The binder covered a surface of the target, a bacterial putative pre-16S rRNA nuclease, made of helices, an adjoining loop and a short stretch of strand. Small and nonpolar side chains lay there among charged ones. The binder was a helical miniprotein of 77 residues. Every structure and binding effect described here was predicted by computation, not measured.

Target sequence: MRVLGIDYGSERIGLAVSDPDGVFALPAGHLERTHRAADLTALRDWASGREIERIVIGLPLHMDGRPGREAEAVLSFAEELRALTSLPIDTVDERWTSQQAERDLRTVQPKRSRKRARSAKGQLDAAAATLILRTWLERRNS

Starting binder, the first running best: DEDEEEEIEERLLKIFGEMYLQFKRNVKKKKFSKRQRRRAAENAREVIDFFAEVLSDNEVFQEFAEEWEEFIEELAQ

Predicted structure:
């Protein structure tokens, strides 16, 4: 089952796709946001070209579980995307996605890398979408 | 700019670590066939290469990437 994971950001939309066996989420790049109609059309075209069967989108809730402005924007966008693509869309609560890794990772060591921040931002968006999709896959496969 | 760049690297490293832990759990939990193990190793390599584009000079990333590479080698046998 090919599933598209989405990180709906303010400037970019991060993308991830599942492998055919539904074991891994793989980063799939990002789209630059322009305006709502164009963003929706770009996602529909991206998904139709890759035989996507379901979309999963991250939901940035406040820690108390209440949706803020960002979460409401995500839900509104997701509803329009569902209408445009006719694909099922699920949400993933982003509050809990990184808690396990924080416990298991070592503390940050000194860093001296000077990678180009602009290129890294797109990679961060794709990585975030990958984590969102991974979280959904774990729930479904457990 | 420097603070923003550092924050991005920290977030990427955190996500990389979570994907590594997920990979290990999935492989240990499921009985993969030989073909599935090879596919899993190929997919993991793509993830490592993706993060290396930004994190290749990060010492924590290097350590975890080496561990993951070693695990993949065992898995694909």
């Amino acid at each position: 089952m090919r599933v598209l994971g989405i990180d709906y950001g303010s400037e970019r939309i991060g993308l991830a796709v599942s492998d055919p066996d539904g074991v891994f989420a793989l980063p799939a790049g990002h789209l630059e946001r322009t305006h709502r109609a164009a963003d929706l059309t770009a996602l529909r075209d991206w998904a139709s070209g890759r035989e996507i069967e379901r979309i999963v989108i991250g939901l940035p809730l406040h820690m108390d579980g209440r949706p803020g402005r960002e979460a409401e924007a995500v839900l509104s966008f997701a509803e329009e995307l569902r209408a445009l693509t006719s694909l099922p869309i699920d949400t993933v609560d982003e509050r809990w996605t990184s808690q396990q890794a924080e416990r298991d990772l070592r503390t940050v060591q000194p860093k001296r890398s000077r990678k180009r921040a602009r290129s890294a931002k797109g990679q961060l968006d794709a990585a975030a979408a990958t984590l969102i999709l991974r979280t959904w896959l774990e729930r479904r496969n457990s | 700019d420097e603070d923003e760049e550092e924050e991005i690297e920290e977030r990427l490293l955190k996500i990389f670590g979570e994907m590594y832990l997920q990979f290990k759990r999935n492989v240990k939990k499921k009985k993969f066939s030989k073909r599935q193990r090879r596919r899993a190793a190929e997919n993991a390599r793509e993830v490592i290469d993706f993060f290396a584009e930004v994190l290749s000079d990060n010492e924590v990333f290097q350590e975890f990437a080496e561990e993951w590479e070693e695990f993949i080698e065992e898995l694909a046998q």

## Mutant 1

The edits were L12E+E18R+F23L, all in the binder's first helix. L12 had rested on target L124, E18 on target S98, A101 and L131, and F23 on target F24. The mutant was predicted to be strongly affinity-reducing and was discarded. It gave no reliable pose. A charge at position 12, against a target leucine, was a plausible cause, though the edits could not be separated.

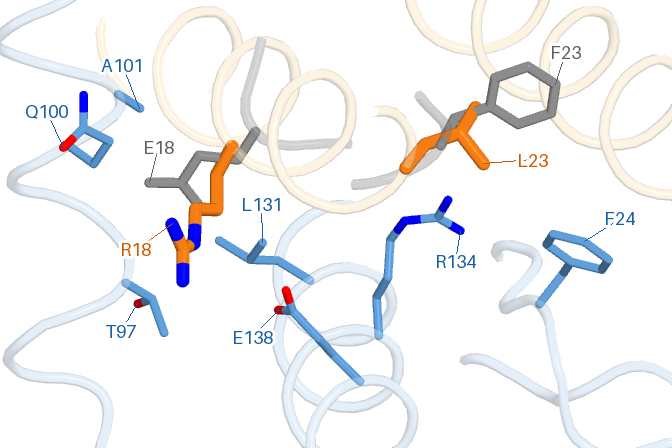
Binder edits E18R+F23L near target F24, A101 and L131, with old side chains gray, new ones orange and target residues blue. Each close-up shows one of several predicted models, with close polar atoms joined by dashes; the text counts only contacts that most of the models share.

## Mutant 2

In D1G+V54Q, the terminal D1 had made no lasting contact, while V54, in the second helix, had lain against target A120 and Q123. The mutant roughly matched the running best in predicted binding and was not kept. Q54 held both neighbors and hydrogen-bonded to target Q123, a bond that perhaps only replaced bonds to water.

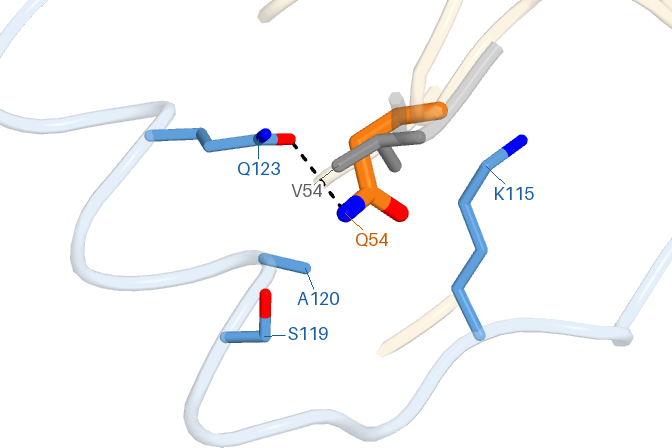
V54Q beside target A120 and Q123.

## Mutant 3

I8T+E9F altered the first helix, where I8 had touched target A120, K121 and L124, and E9 had hydrogen-bonded to target S113. This variant was expected to about equal the running best, which stayed. T8 preserved the same contacts, and F9 exchanged the bond for packing against target A117. This end of the helix seemed tolerant of different chemistries.

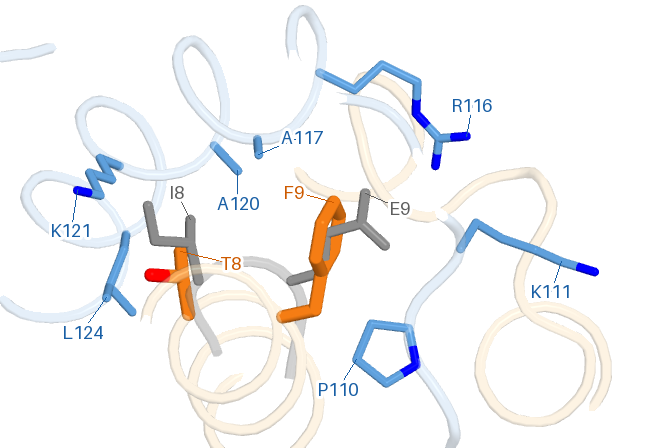
I8T+E9F near target A117, A120, K121 and L124.

## Mutant 4

A40Y+F50V changed the second helix. A40 had met target F24, and F50 had spread over target P27, Q123, A126 and A127. What followed was a large predicted impairment, and the edits were dropped. No dependable pose emerged. Valine may have left the broad patch underfilled, or tyrosine may have crowded the space that alanine had occupied.

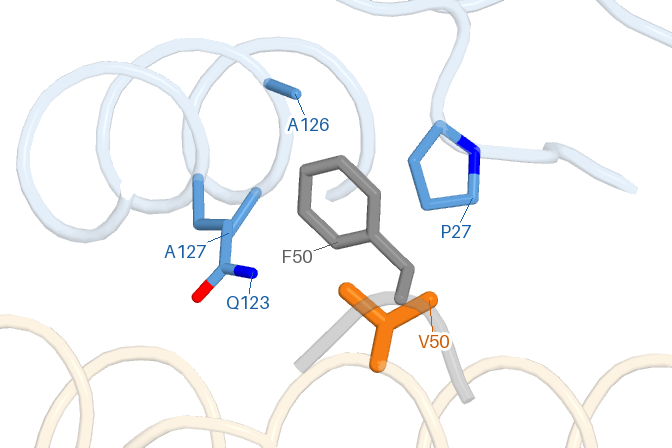
F50V opposite target P27, Q123, A126 and A127.

## Mutant 5

F50L+E59L replaced the same ring over target P27, Q123, A126 and A127, along with a third-helix glutamate that had no steady partner. The pair was predicted to be affinity-reducing and was set aside. Again the pose was uncertain. Leucine is hydrophobic but lacks a flat face, so shape may have mattered at position 50, although E59L could have contributed.

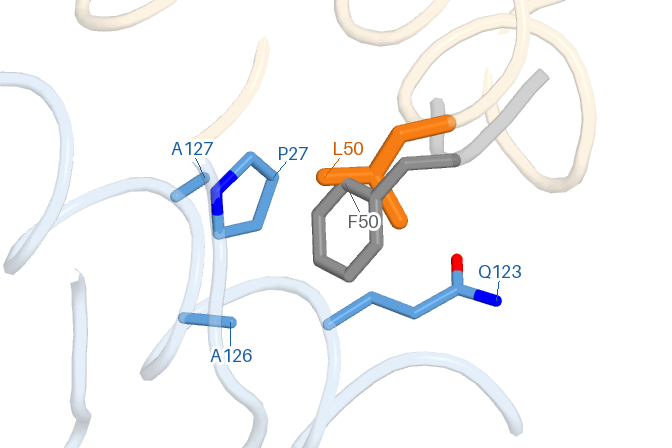
F50L facing target P27, Q123, A126 and A127.

## Mutant 6

The edits E9H+Q36R removed the hydrogen-bond partner of target S113 and a second-helix glutamine with no stable contact. In the model, this binder performed about as well as the running best and did not replace it. H9 bonded to target R112 instead, and R36 only grazed target V23. Trading one peripheral polar contact for another apparently changed little.

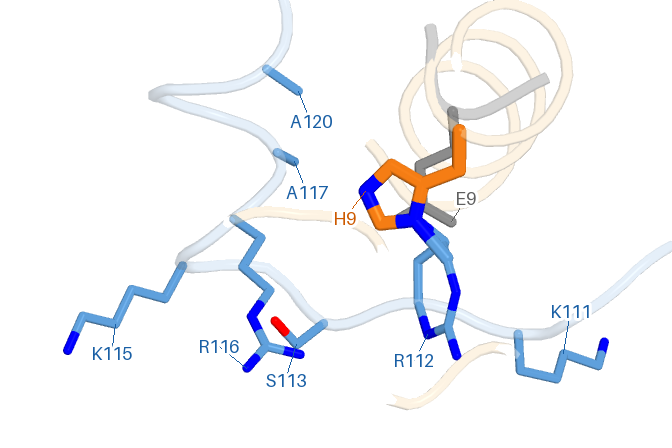
E9H near target R112 and S113.

## Mutant 7

In E46Q+S56K, E46 of the second helix had brushed target L26, and the loop residue S56 had been free of the target. The variant was expected to be about level with the running best and was not retained. Q46 settled more fully against target L26, while K56 came near the like charge of target R116. The effects may have offset each other, or both been small.

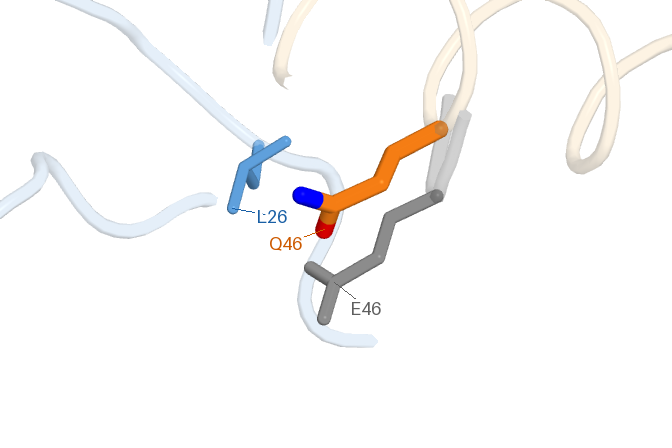
E46Q beside target L26.

## Mutant 8

E18A+S56G shortened a glutamate that had touched target S98, A101 and L131, and the contact-free loop serine. No net effect on binding was predicted, so the running best stood. A18 only skimmed target A101, D104 and L131, and G56 touched nothing steadily. The glutamate's packing therefore seemed dispensable.

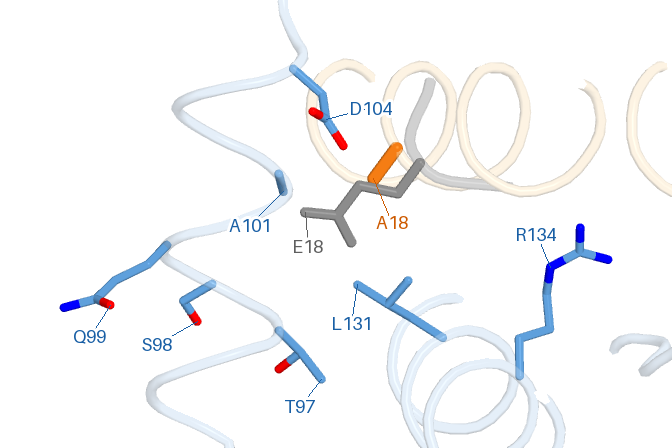
E18A near target A101, D104 and L131.

## Mutant 9

The edits were E2D+R11F+A40L. In the first helix, E2 had no regular partner and R11 had lain along target L124; A40 had touched target F24. The combination was computed to be affinity-reducing and was dropped. F11 still met target L124, but L40 moved to target V23 and the pose shifted. Binder E4 lost its salt bridge to target K121, and binder I8 left target L124. Extra bulk at position 40 or 11 may have displaced the helices.

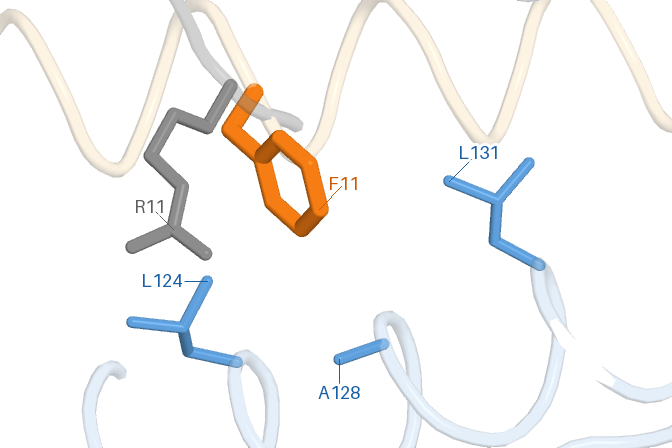
R11F near target L124, A128 and L131.

## Mutant 10

E18Y+E46N replaced the glutamate on target S98, A101 and L131 and the one at the edge of target L26. This binder approximately matched the running best in predicted affinity and was passed over. Y18 lay against target A101 and L131, while N46 lost touch with the target. With alanine and tyrosine both tolerated, position 18 appeared to have no strict size requirement.

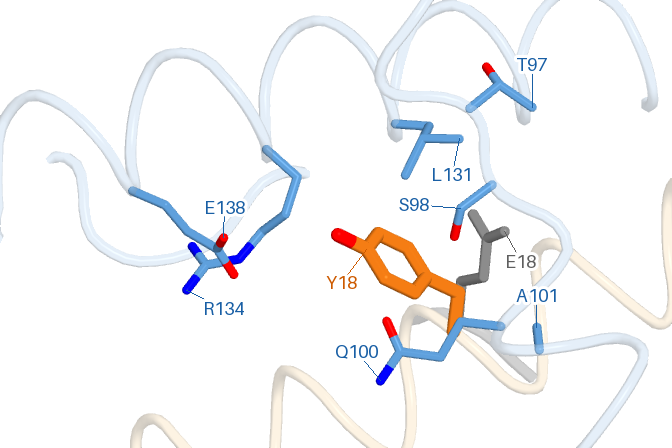
Binder edit E18Y against target A101 and L131.

## Mutant 11

Q22M+N26Q lay late in the first helix. Q22 had touched target R134 and E138, whereas N26 had made no steady contact. The variant was expected to surpass the running best, and it took that place. M22 kept both neighbors and added target T135. Q26 reached target F24 and hydrogen-bonded to the backbone of target V23, and binder N43 gained a bond to target R134. Methionine can nestle along the hydrocarbon stems of charged residues, and glutamine reaches farther than asparagine; either could have helped.

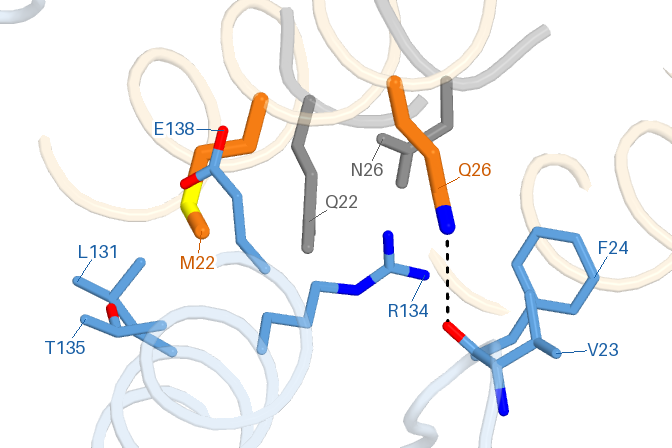
Q22M+N26Q among target V23, F24, R134, T135 and E138.

## Mutant 12

M19L+N43Y was made on this new background. M19, in the first helix, had contacted target T130 and R134. N43, in the second, had touched target F24 and L26 and hydrogen-bonded to target R134 and the backbone of target A25. The predicted result was enhancement, and the mutant became the running best. L19 added target L131. Y43 gave up the bonds and covered target D19, F24 and L26, while binder Q26 now bonded to target R134. Fuller packing at one or both sites probably outweighed the lost bonds.

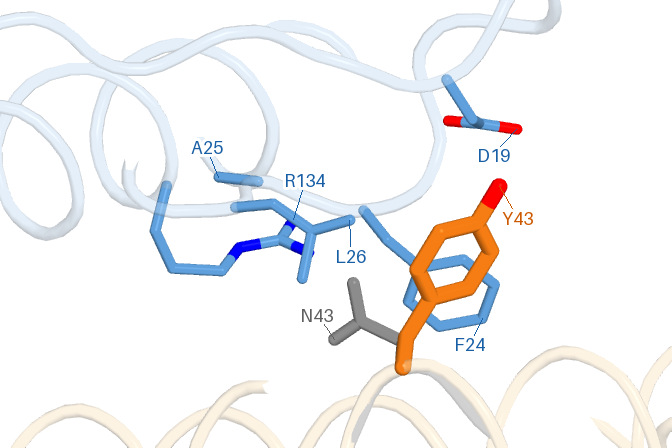
N43Y near target D19, F24, L26 and R134.

## Mutant 13

The edits were K14Y+R39E+V54A. K14, in the first helix, had formed a salt bridge with target E102, and R39, in the second, with target D21; V54 had touched target A120 and Q123. The set was predicted to be about affinity-neutral and was not adopted. Y14 met target A101 and L105 and bonded to the backbone of target T97, while E39 and A54 made only glancing contacts. The salt bridges may have been worth little, or the tyrosine compensated.

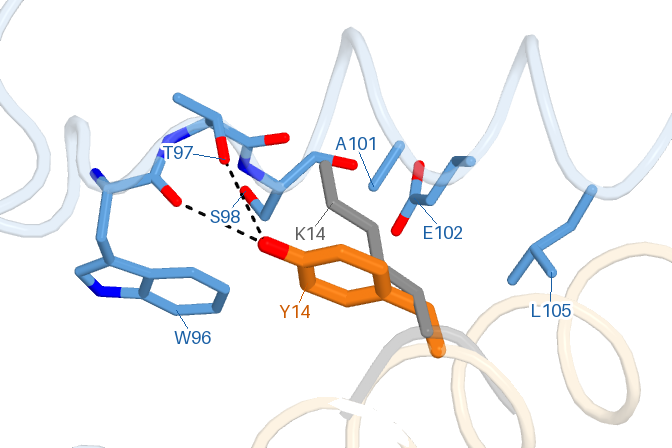
K14Y near target T97, A101, E102 and L105.

## Mutant 14

In Q26V+Y43L+N58Y, Q26 had bonded to target R134 and the backbone of target V23, Y43 had covered target D19, F24 and L26, and the loop residue N58 had no fixed partner. This binder underperformed the running best in modelled binding and was discarded. V26 touched target F24 without those bonds, L43 kept the tyrosine's neighbors, and Y58 grazed target K111 and R112. Leucine may have covered its patch less fully, and valine, which suits helices poorly, may have been too short; the contacts did not settle the cause.

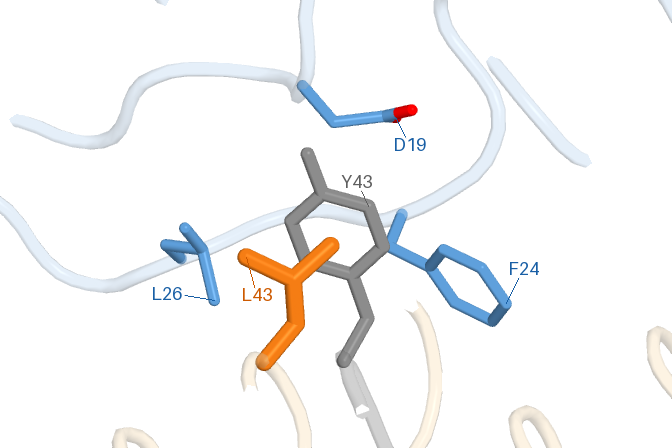
Y43L against target D19, F24 and L26.

## Mutant 15

E2D+V54Q combined earlier edits, at the contact-free E2 and at the valine beside target A120 and Q123. The variant was expected to roughly equal the running best, which remained. D2 stayed clear of the target, and Q54 again bonded to target Q123. As before, that bond brought no evident advantage.

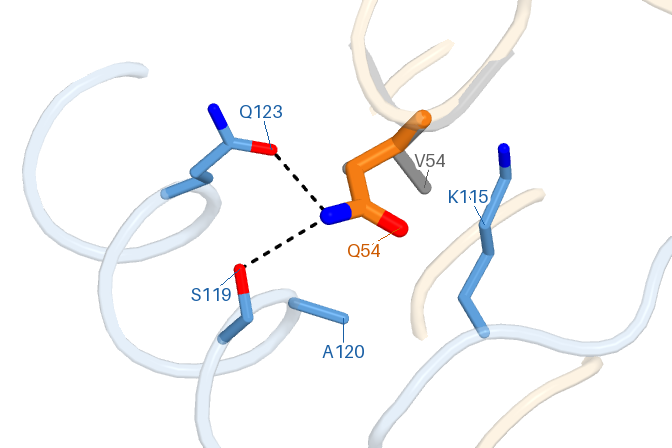
V54Q next to target A120 and Q123.

## Mutant 16

L13V+F50K changed a first-helix leucine touching target L105 and the ring over target P27, Q123, A126 and A127. A large impairment was predicted, and the mutant was dropped. V13 scarcely reached target L105, and K50 retained only target P27. The likelier cause was the lysine, a flexible, charged side chain facing a mostly nonpolar patch.

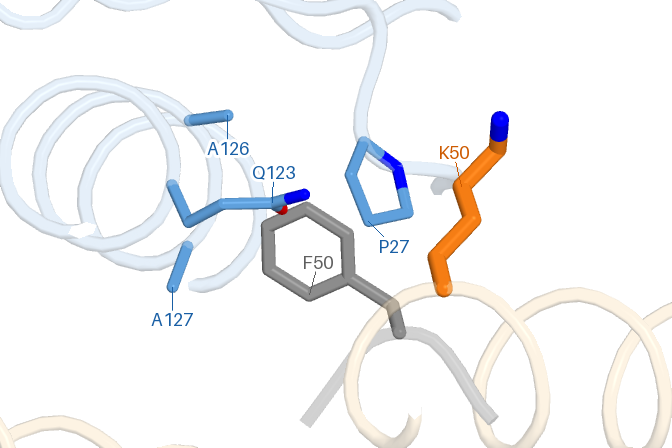
F50K opposite target P27, Q123, A126 and A127.

## Mutant 17

In M22P+F50M, M22 had lain across target R134, T135 and E138, and F50 over target P27, Q123, A126 and A127. The pair was predicted to be sharply affinity-reducing and was not kept. P22 had only faint contact with target R134 and E138, and M50 lost target A126. Proline probably disturbed the first helix, and methionine may have been a poor substitute for the ring.

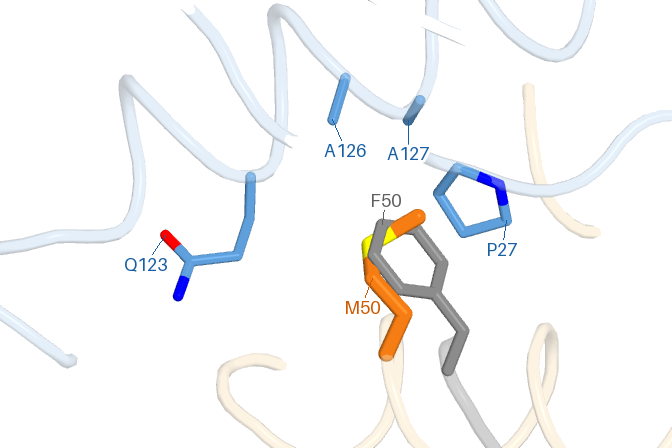
F50M near target P27, Q123, A126 and A127.

## Mutant 18

The edits were L13V+Q26L+S56T. L13 had touched target L105, Q26 had bonded to target R134 and the backbone of target V23, and S56 had made no lasting contact. This binder outperformed the running best in predicted binding and succeeded it. Neither V13 nor T56 engaged the target steadily, while the new leucine lay against target V23 and F24. That nonpolar fit was the likeliest source of the gain, since leucine is longer than valine and better suited to a helix. The presence of L13V here also pointed to F50K as the main liability in mutant 16.

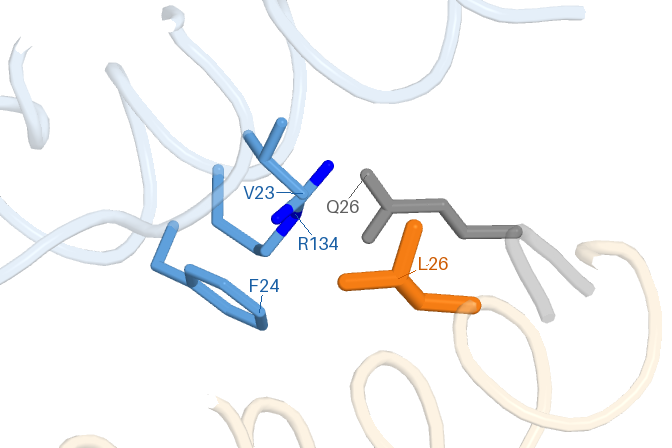
Q26L near target V23, F24 and R134.

## Mutant 19

K14Q+V60Y+F64M changed K14, now resting on target L105, and the third-helix residues V60 and F64, which had touched target V108 and L105 respectively. The variant was expected to about equal the running best and was not adopted. Q14 kept its contact, Y60 added packing and a backbone hydrogen bond at target Q109, and M64 drew back from target L105. The gain and loss may have balanced.

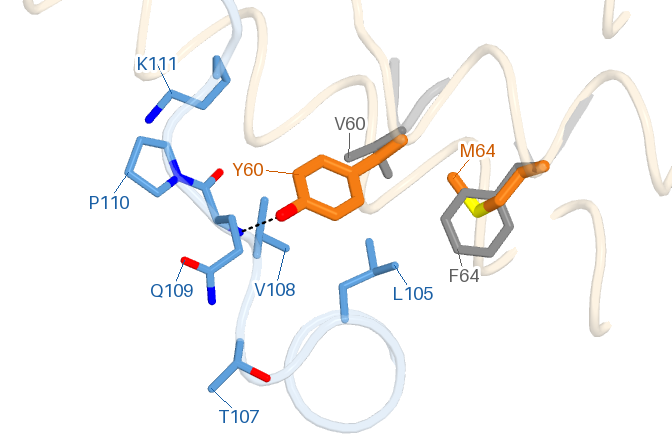
V60Y+F64M near target L105, V108 and Q109.

## The resulting design

Mutant 18 was the overall best. It differed from the start by L13V+M19L+Q22M+N26L+N43Y+S56T and was predicted to bind far better, with a confidently modelled interface.

Final binder: DEDEEEEIEERLVKIFGELYLMFKRLVKKKKFSKRQRRRAAEYAREVIDFFAEVLTDNEVFQEFAEEWEEFIEELAQ

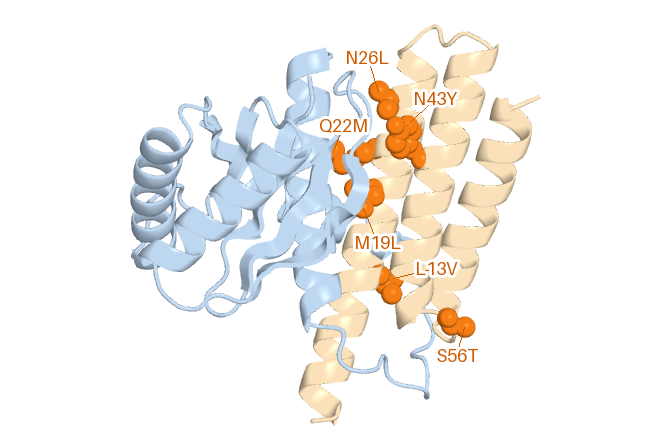
The final complex, with the target pale blue, the binder pale orange and side chains that differ from the start as orange spheres.

## What the target wanted

The predictions favored a continuous nonpolar face along the target helix bearing L124, A127 and L131, supplied by binder L12, I15, L19 and F51. They favored phenylalanine at binder position 50, over target P27, Q123, A126 and A127. Every mutant that replaced it lost predicted affinity, though each carried another edit.

The predicted gains, all from combined edits, accompanied fuller packing around target V23, F24 and R134. The favored binder residues were leucine at 19 and 26, methionine at 22 and tyrosine at 43, with a small alanine retained at 40.

Binder positions 8, 9, 14, 18, 46, 54, 56, 60 and 64 tolerated substitution, and new hydrogen bonds there brought no clear predicted benefit. The changes to avoid, judging from the combinations that fared worse, were charge at 12 or 50, loss of the ring at 43 or 50, bulk at 40 and proline within the first helix.